# A nanobody against a phage head-to-tail stopper

The head-to-tail stopper of an unclassified Caudoviricetes phage presents two kinds of surface at one site: short β-strands, and an acid-rich tail that ends in tyrosine. Strands offer backbone hydrogen bonds to a partner that can approach closely, while charged loops tend to be mobile and well hydrated. A binder must find contacts that repay the cost of ordering such a surface and displacing its water.

Target sequence, possibly one domain of the protein: MKVSDVPVPAHRLMLGDVGRTVISETYRDKNKTTKPTTWRKRDGTVGRKRLYTIDSIYVHSNGNILINSGIYLRRDTDVFFVLEMDDGDDADY

Starting nanobody: EVQLVESGGGLVQTGDSLRLSCAASGSTSNIYDMAWFRQAPGKQRELVARVLGRKLKKYADFAKVRFTISRDTAKQTVYLQMSSLRPEDTAVYYCAVKSDDTPYWGQGTQVTVSS

Structure prediction before any mutation:
């Protein structure tokens, strides 16, 4: 799985990002719709990051971001985009 | 805890189009990865197409031009649009999904393409 090198802060997500698969930290996953990821940044940092697909984006008045009516991000949370599925990254079905 | 039901297979002629559907039910809230595979008699099962989310797609070389995978998240349904069908496309087509890294498979639907 290839992931974007440069993240986008959550408050800069755009309508065109709906439907994309992303990795970010979340401070709350109300509906338990994200999965933990073993993806590591190039610097070897292991994050407590979650994998999910963006279906909707709502911006709270405090600037925090609500994804899919249940995934809560801080406004400056780094969002990384999944860019490709590599042949070697496919889990066996 | 995910059940998959394929539909849309059948007997068609060379050059025809066919749309396969796969409806997922049960614990579907954490499905992020959906795929179509096929298996012809005497051959190993092979990937046809895979979609992560709705926009990130991967196709086998034989499918890149002629087949399109798509996903309707509201219906929890994945589709395979097949066009310009050829006799070598004859196979059982299987829907597969991952939920929490666990793969689930449909029963398969037969596609037969006659000359």
């Amino acid at each position: 799985m290839k992931v974007s090198d440069v993240p986008v802060p959550a408050h800069r997500l755009m309508l065109g990002d709906v439907g994309r698969t992303v990795i970010s930290e979340t401070y709350r996953d109300k509906n338990k719709t994200t999965k933990p990821t073993t993806w590591r940044k190039r610097d070897g940092t292991v994050g407590r990051k979650r994998l999910y697909t963006i279906d909707s984006i709502y911006v709270h008045s405090n600037g925090n971001i609500l994804i899919n009516s249940g995934i809560y991000l801080r406004r400056d949370t780094d969002v990384f985009f999944v860019l490709e599925m590599d042949d070697g990254d496919d889990a066996d079905y | 805890e995910v059940q998959l039901v394929e539909s849309g297979g059948g007997l068609v002629q060379t050059g025809d189009s066919l749309r396969l559907s796969c409806a997922a039910s049960g614990s579907t809230s954490n499905i992020y990865d959906m795929a179509w595979f096929r298996q012809a008699p005497g051959k190993q099962r092979e990937l046809v197409a895979r979609v992560l989310g709705r926009k990130l797609k991967k196709y086998a070389d034989f499918a890149k031009v002629r087949f399109t995978i798509s996903r309707d998240t509201a219906k929890q349904t994945v589709y395979l649009q097949m066009s310009s069908l050829r006799p070598e496309d004859t196979a059982v087509y299987y829907c597969a999904v991952k939920s929490d890294d666990t793969p689930y498979w449909g029963q398969g639907t037969q596609v037969t393409v006659s000359s």

All structures and binding changes here are computed predictions, not measurements. Numbering runs sequentially along each chain rather than by an antibody scheme. Each trial mutates the template, meaning the best design so far, and is judged against it.

## Trial 1: Y32H and K98Y

In the starting nanobody, Y32 of CDR1 rests against target K35, and K98 of CDR3 against target Y93. With Y32H and K98Y, predicted binding comes out weaker, and the template stands. The variant has no reliable docking arrangement, so neither new contacts nor individual blame can be assigned.

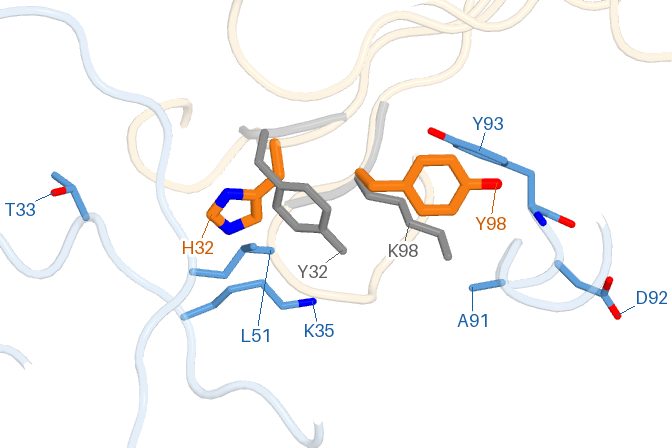
Y32H and K98Y laid onto the earlier pose near target K35 and Y93, with old side chains gray, new ones orange and target residues blue. Dashes in these pictures mark polar contacts in a single prediction; the discussion ignores those that don't recur across predictions.

## Trial 2: R50S

Binder R50, in CDR2, lies against target M85 and Y93 and forms a salt bridge with target D90. If R50S is introduced, binding is expected to weaken, so arginine stays. No dependable pose emerges. Serine probably lacks both the reach and the charge to engage the acidic tail.

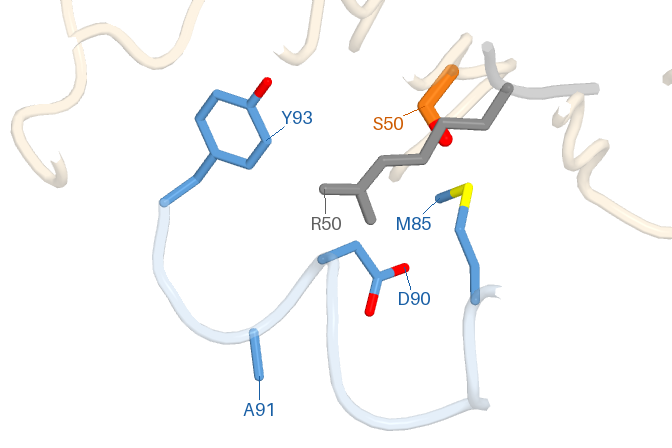
R50S beside target M85, D90 and Y93.

## Trial 3: N30S and K55R

N30 in CDR1 only grazes target T33, T34 and K35. K55 in CDR2 contacts target G19 and hydrogen-bonds to the backbone of target V18. When N30S and K55R are introduced, predicted binding improves, and both enter the template.

Neither new residue holds a consistent contact. Binder L52 gains target M1, but binder R50 loses its salt bridge and L56 loses target L83 and E84. These contacts do not explain the gain.

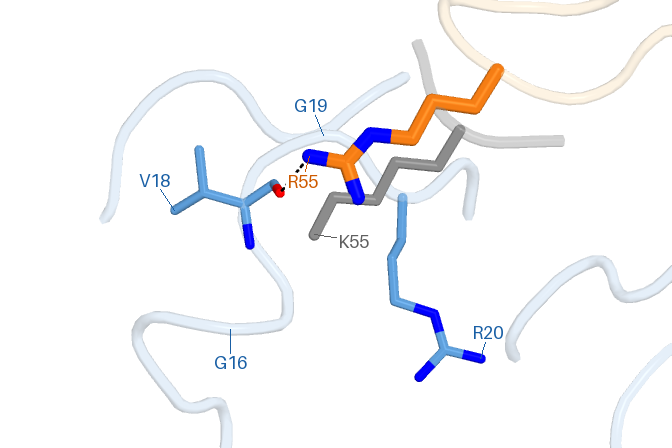
K55R near target G16, V18, G19 and R20.

## Trial 4: G53Y and K98N

G53 in CDR2 lightly touches target T21 and T53, while K98 pairs with target D92 and leans on Y93. With G53Y and K98N, computed binding comes out much weaker, and both are discarded. The complex cannot be placed with confidence. Crowding beside the strands and removal of a salt bridge are both plausible causes.

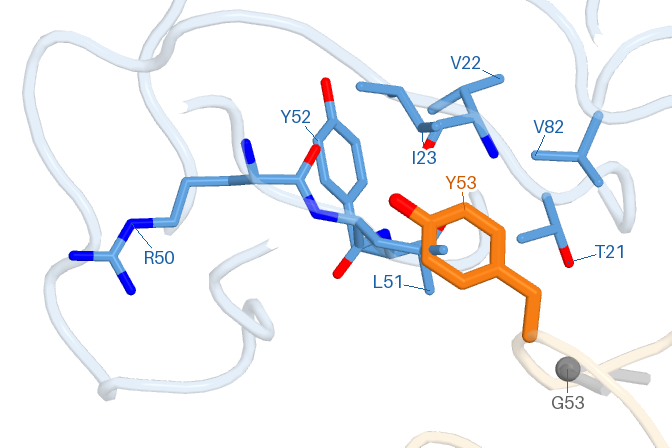
G53Y laid onto the earlier pose near target T21, L51 and Y52.

## Trial 5: Y32H

In the current template, Y32 sits against target Y52 and T53. If Y32H is introduced alone, binding is predicted to weaken, so tyrosine remains. Docking is again uncertain. The smaller, more polar histidine ring presumably covers this strand less well.

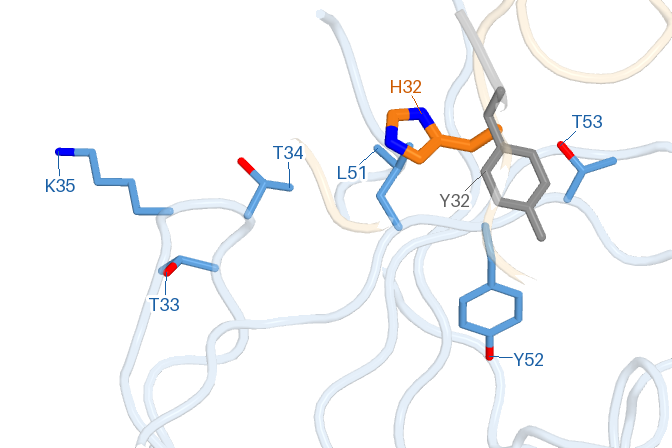
Y32H near target L51, Y52 and T53.

## Trial 6: L52M

L52 in CDR2 contacts two target methionines, M1 and M85. When L52M is introduced, modelled binding improves, and the variant becomes the template.

M52 touches target T21, V82 and M85, and the pose shifts. Binder S29 gains a backbone hydrogen bond to target N68, and S30 bonds to target R50. Binder R50 recovers target D90 but loses D89 and Y93, and Y32 stops packing against target T53. An unbranched, flexible side chain may fit this largely nonpolar patch better, letting the neighboring loops resettle.

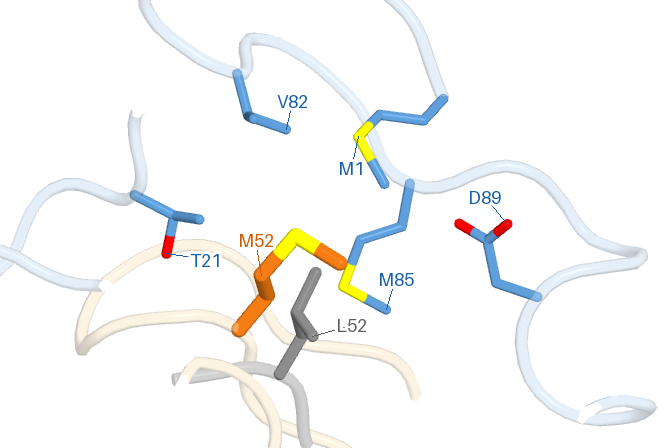
L52M among target M1, T21, V82 and M85.

## Trial 7: P103F

P103 in CDR3 lies against target Y93. With P103F, predicted binding comes out far weaker, and proline is retained. No credible pose is found. A bulky, rigid phenyl ring may intrude on the space that the target's tyrosine occupies.

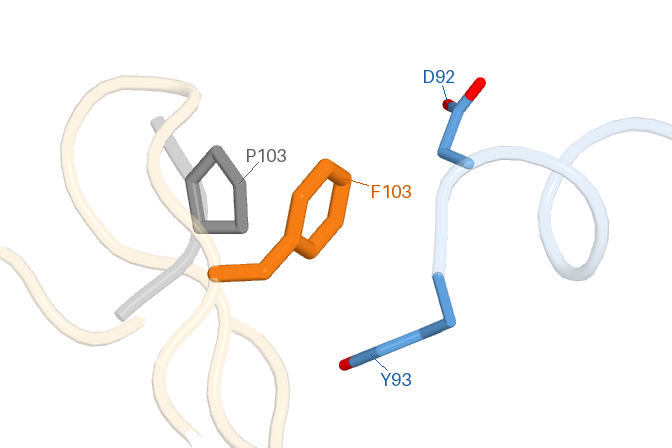
P103F beside target D92 and Y93.

## Trial 8: Y32N and M52I

Y32 now contacts target L51 and Y52 and makes a backbone hydrogen bond with T53, while M52 meets target T21, V82 and M85. If Y32N and M52I are introduced, binding is expected to weaken sharply, so the template is unchanged. The pose is unresolved. Losing the aromatic ring could be costly, as could branching at position 52, and this pair cannot distinguish them.

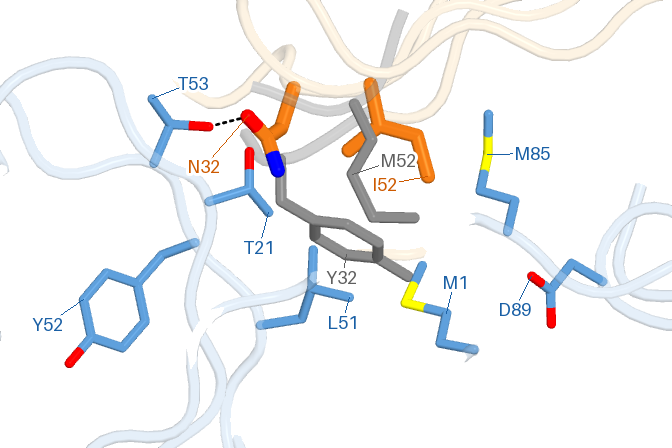
Y32N and M52I near target T21, L51, Y52 and M85.

## Trial 9: G53Q

The backbone of G53 hydrogen-bonds to target T21. When G53Q is introduced, predicted binding declines steeply, and glycine stays. The variant finds no reliable placement. Together with the earlier variant containing G53Y, this suggests that the close backbone approach leaves little room for a side chain, or requires a conformation that favors glycine.

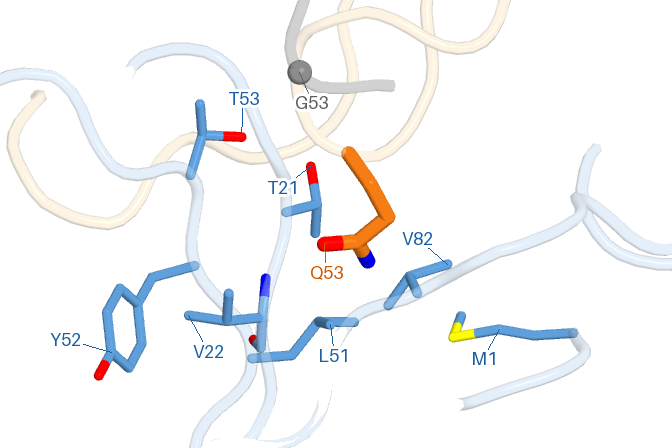
G53Q laid onto the earlier pose near target T21, L51 and T53.

## Trial 10: R54N

R54 in CDR2 hydrogen-bonds to the backbone of target V18 and lies against G19, to which it also bonds backbone to backbone. With R54N, computed binding comes out stronger, and the mutation is carried forward.

N54 keeps both G19 interactions and gives up the V18 bond, while binder R50 regains target Y93. The useful contact here seems to be the main chain's, which a compact residue may supply without the cost of immobilizing arginine.

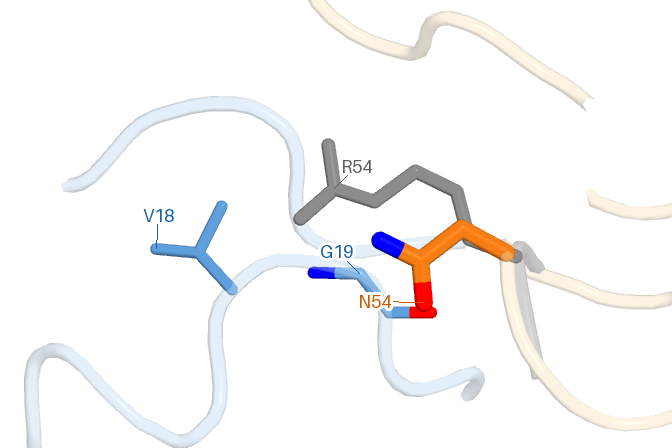
R54N beside target V18 and G19.

## Trial 11: V97T and P103R

In CDR3, V97 only brushes target Y93, whereas P103 rests on it. If V97T and P103R are introduced, binding is predicted to stay about the same, and neither is adopted.

T97 remains peripheral. R103 keeps the Y93 contact and bonds to the backbone of target D92, but binder R50 loses Y93. Length alone is thus unlikely to explain the P103F result: arginine may bend aside where a ring cannot.

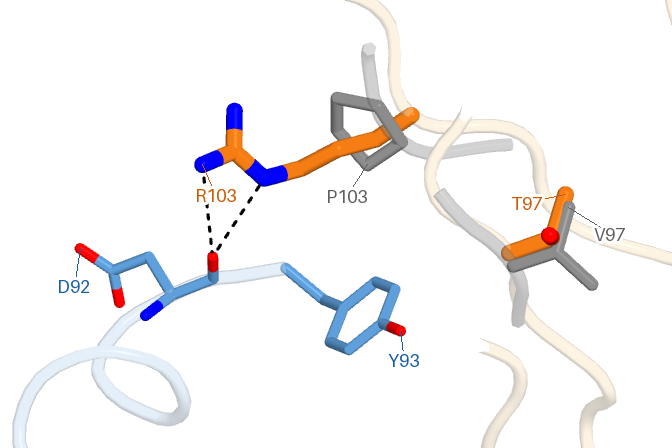
V97T and P103R near target D92 and Y93.

## Trial 12: S29Y

S29 in CDR1 makes a backbone hydrogen bond to target N68. When S29Y is introduced, modelled binding holds steady, and the template is kept.

Y29 preserves that bond and spreads over target N68, G70 and I71. However, S30 loses its bond to target R50, and binder R50 loses target D90 and Y93. The gains and losses may simply cancel.

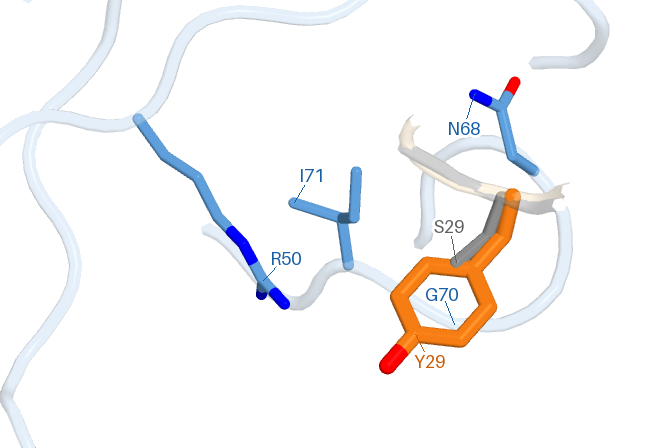
S29Y near target R50, N68, G70 and I71.

## Trial 13: S29Y and D33E

S29 again starts with its bond to target N68. D33, also in CDR1, touches target Y93 and hydrogen-bonds to it through both backbone and side chain. With S29Y and D33E, predicted binding comes out stronger, and both join the template.

Y29 covers target R50, N68, G70 and I71. E33 keeps its packing and a hydrogen bond with Y93, though the backbone bond goes. Binder F37 gains target D90, and binder R50 trades target D89, D90 and Y93 for the backbone of D86. Since S29Y alone is neutral, D33E appears to make the difference, at least alongside Y29. Its extra methylene may let the tail settle more comfortably.

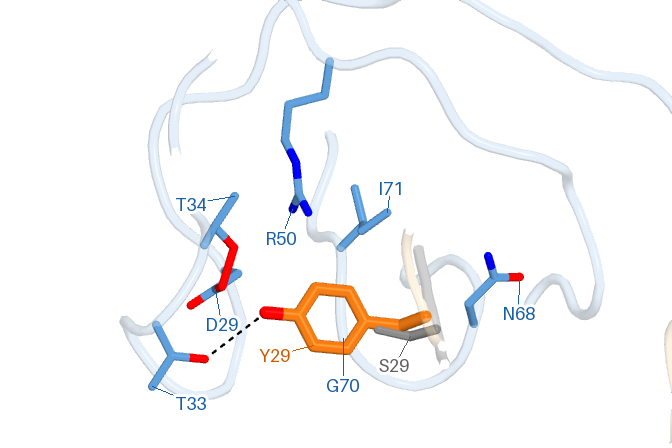
S29Y among target R50, N68, G70 and I71.

## Trial 14: Y29K and K98N

Y29 covers the target patch around N68, while K98 contacts target D92 and Y93 and pairs with the D92 carboxylate. If Y29K and K98N are introduced, binding is expected to weaken greatly, so both are dropped. No trustworthy pose results. Lysine might be repelled by target R50, and asparagine cannot form a salt bridge, but their effects are inseparable here.

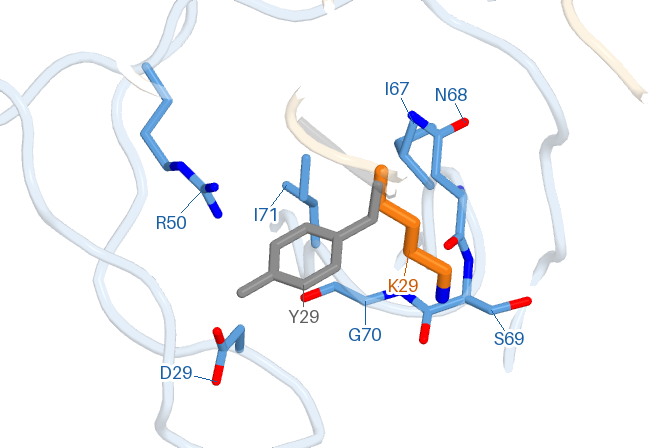
Y29K laid onto the earlier pose near target R50, N68 and I71.

## Trial 15: R55N

R55 now hydrogen-bonds to the backbones of target G16 and V18 and lies against target R20, despite their like charges. When R55N is introduced, predicted binding declines markedly, and arginine is retained.

N55 merely skims target G19, and framework residues R71 and T73 lose their hold on target D55. A long hydrogen-bond donor probably secures this edge of the interface, which asparagine is too short to do.

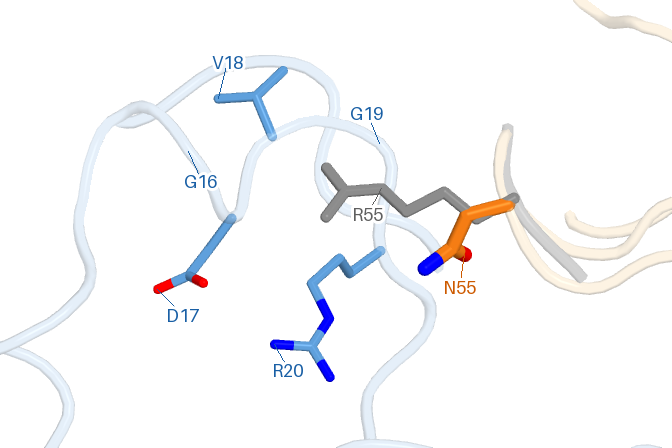
R55N near target G16, V18, G19 and R20.

## Trial 16: S30R and D100N

S30 hydrogen-bonds to target R50. D100 in CDR3 forms a salt bridge with that same arginine and touches target K35. With S30R and D100N, computed binding comes out far weaker, and the template stands.

R30 only grazes target N31 and T33, and N100 makes no lasting contact. The pair adds positive charge and removes negative charge beside a basic patch, a likely mismatch, though neither mutation is tested alone.

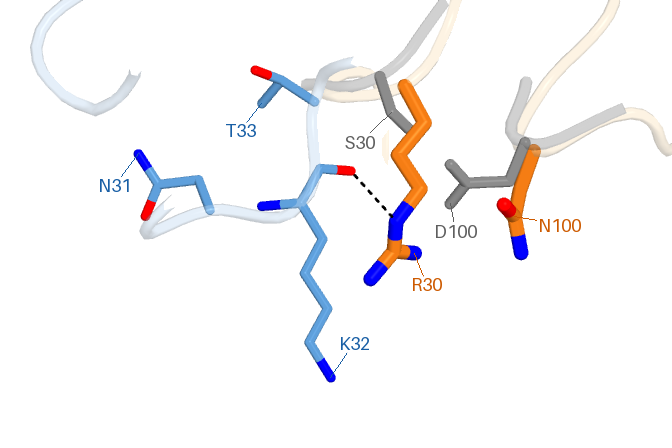
S30R and D100N near target N31, K32 and T33, with the old binder laid onto the new pose.

## Trial 17: E33R and R55D

E33 bonds to and rests against target Y93, while R55 holds the backbone of target G16 and V18. If E33R and R55D are introduced, binding is predicted to weaken severely, so neither is kept.

R33 retains Y93 and adds target D89 and a salt bridge to D90, which binder R50 and K58 also pair with. Yet binder D55 has no stable partner, and Y32 loses its backbone bond to target T53. Given R55N, the change at position 55 could account for the decline. The added salt bridges evidently do not compensate.

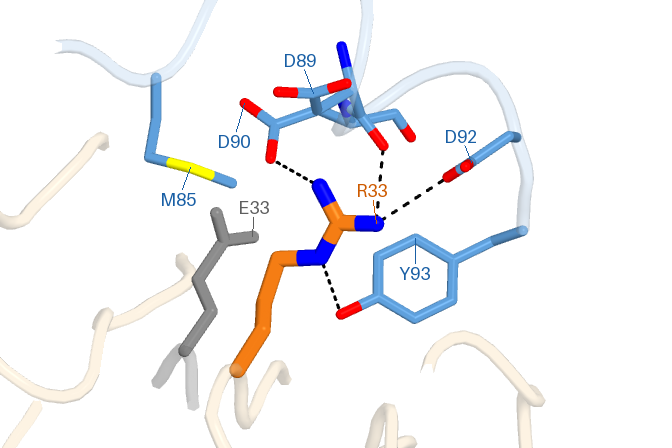
E33R near target D89, D90 and Y93.

## Trial 18: K98V

K98 lies against target D92 and Y93, forming a salt bridge with the former. When K98V is introduced, modelled binding declines sharply, and lysine stays.

V98 touches only Y93. Binder Y29 loses target G70, I71 and its bond to N68, while S30, Y32 and D101 pick up contacts at target T33 or K35. Lysine's reach and charge probably help position the whole interface, consistent with the poorer predictions for every variant that replaces it.

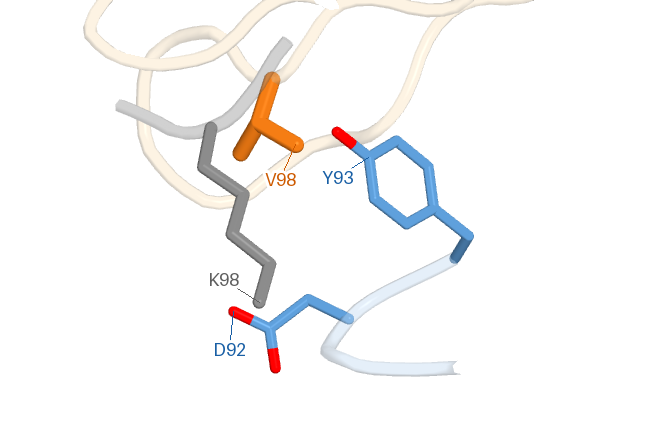
K98V beside target D92 and Y93.

## The resulting design

The best design comes from trial 13 and carries S29Y, N30S, D33E, L52M, R54N and K55R. Its interface is modelled with confidence, and its predicted binding is far stronger than that of the starting nanobody.

Final sequence: EVQLVESGGGLVQTGDSLRLSCAASGSTYSIYEMAWFRQAPGKQRELVARVMGNRLKKYADFAKVRFTISRDTAKQTVYLQMSSLRPEDTAVYYCAVKSDDTPYWGQGTQVTVSS

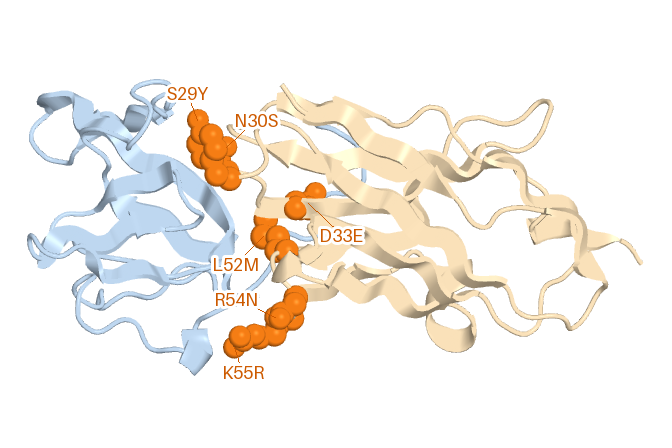
The whole final complex, with the target pale blue, the binder pale orange and side chains that differ from the start as orange spheres.

## What this target asks of a binder

At the tail, the predictions favor enclosing target Y93 with binder E33, A35, F37, A96, K98, P103 and W105. Long basic side chains at binder positions 50, 58 and 98 meet target D86, D87 and D92, respectively, although position 58 is never varied.

Along the strands, they favor close backbone contact, with an aromatic tyrosine at binder position 32, glycine at 53 and a compact asparagine at 54. Flexible methionine at 52 fills the patch by target M1, T21 and M85, and arginine at 55 reaches the backbone of target G16 and V18. Around target R50, the favored design offers S30, acidic D100 and the ring of Y29, which brings no predicted gain by itself.

The predictions argue against shortening binder R50, R55 or K98, replacing G53 or Y32, or placing phenylalanine at 103. More tentatively, they disfavor added positive charge near target R50. They reward charge matched to each local patch, and extra salt bridges to the tail do not make up for a loosened hold on the target's backbone.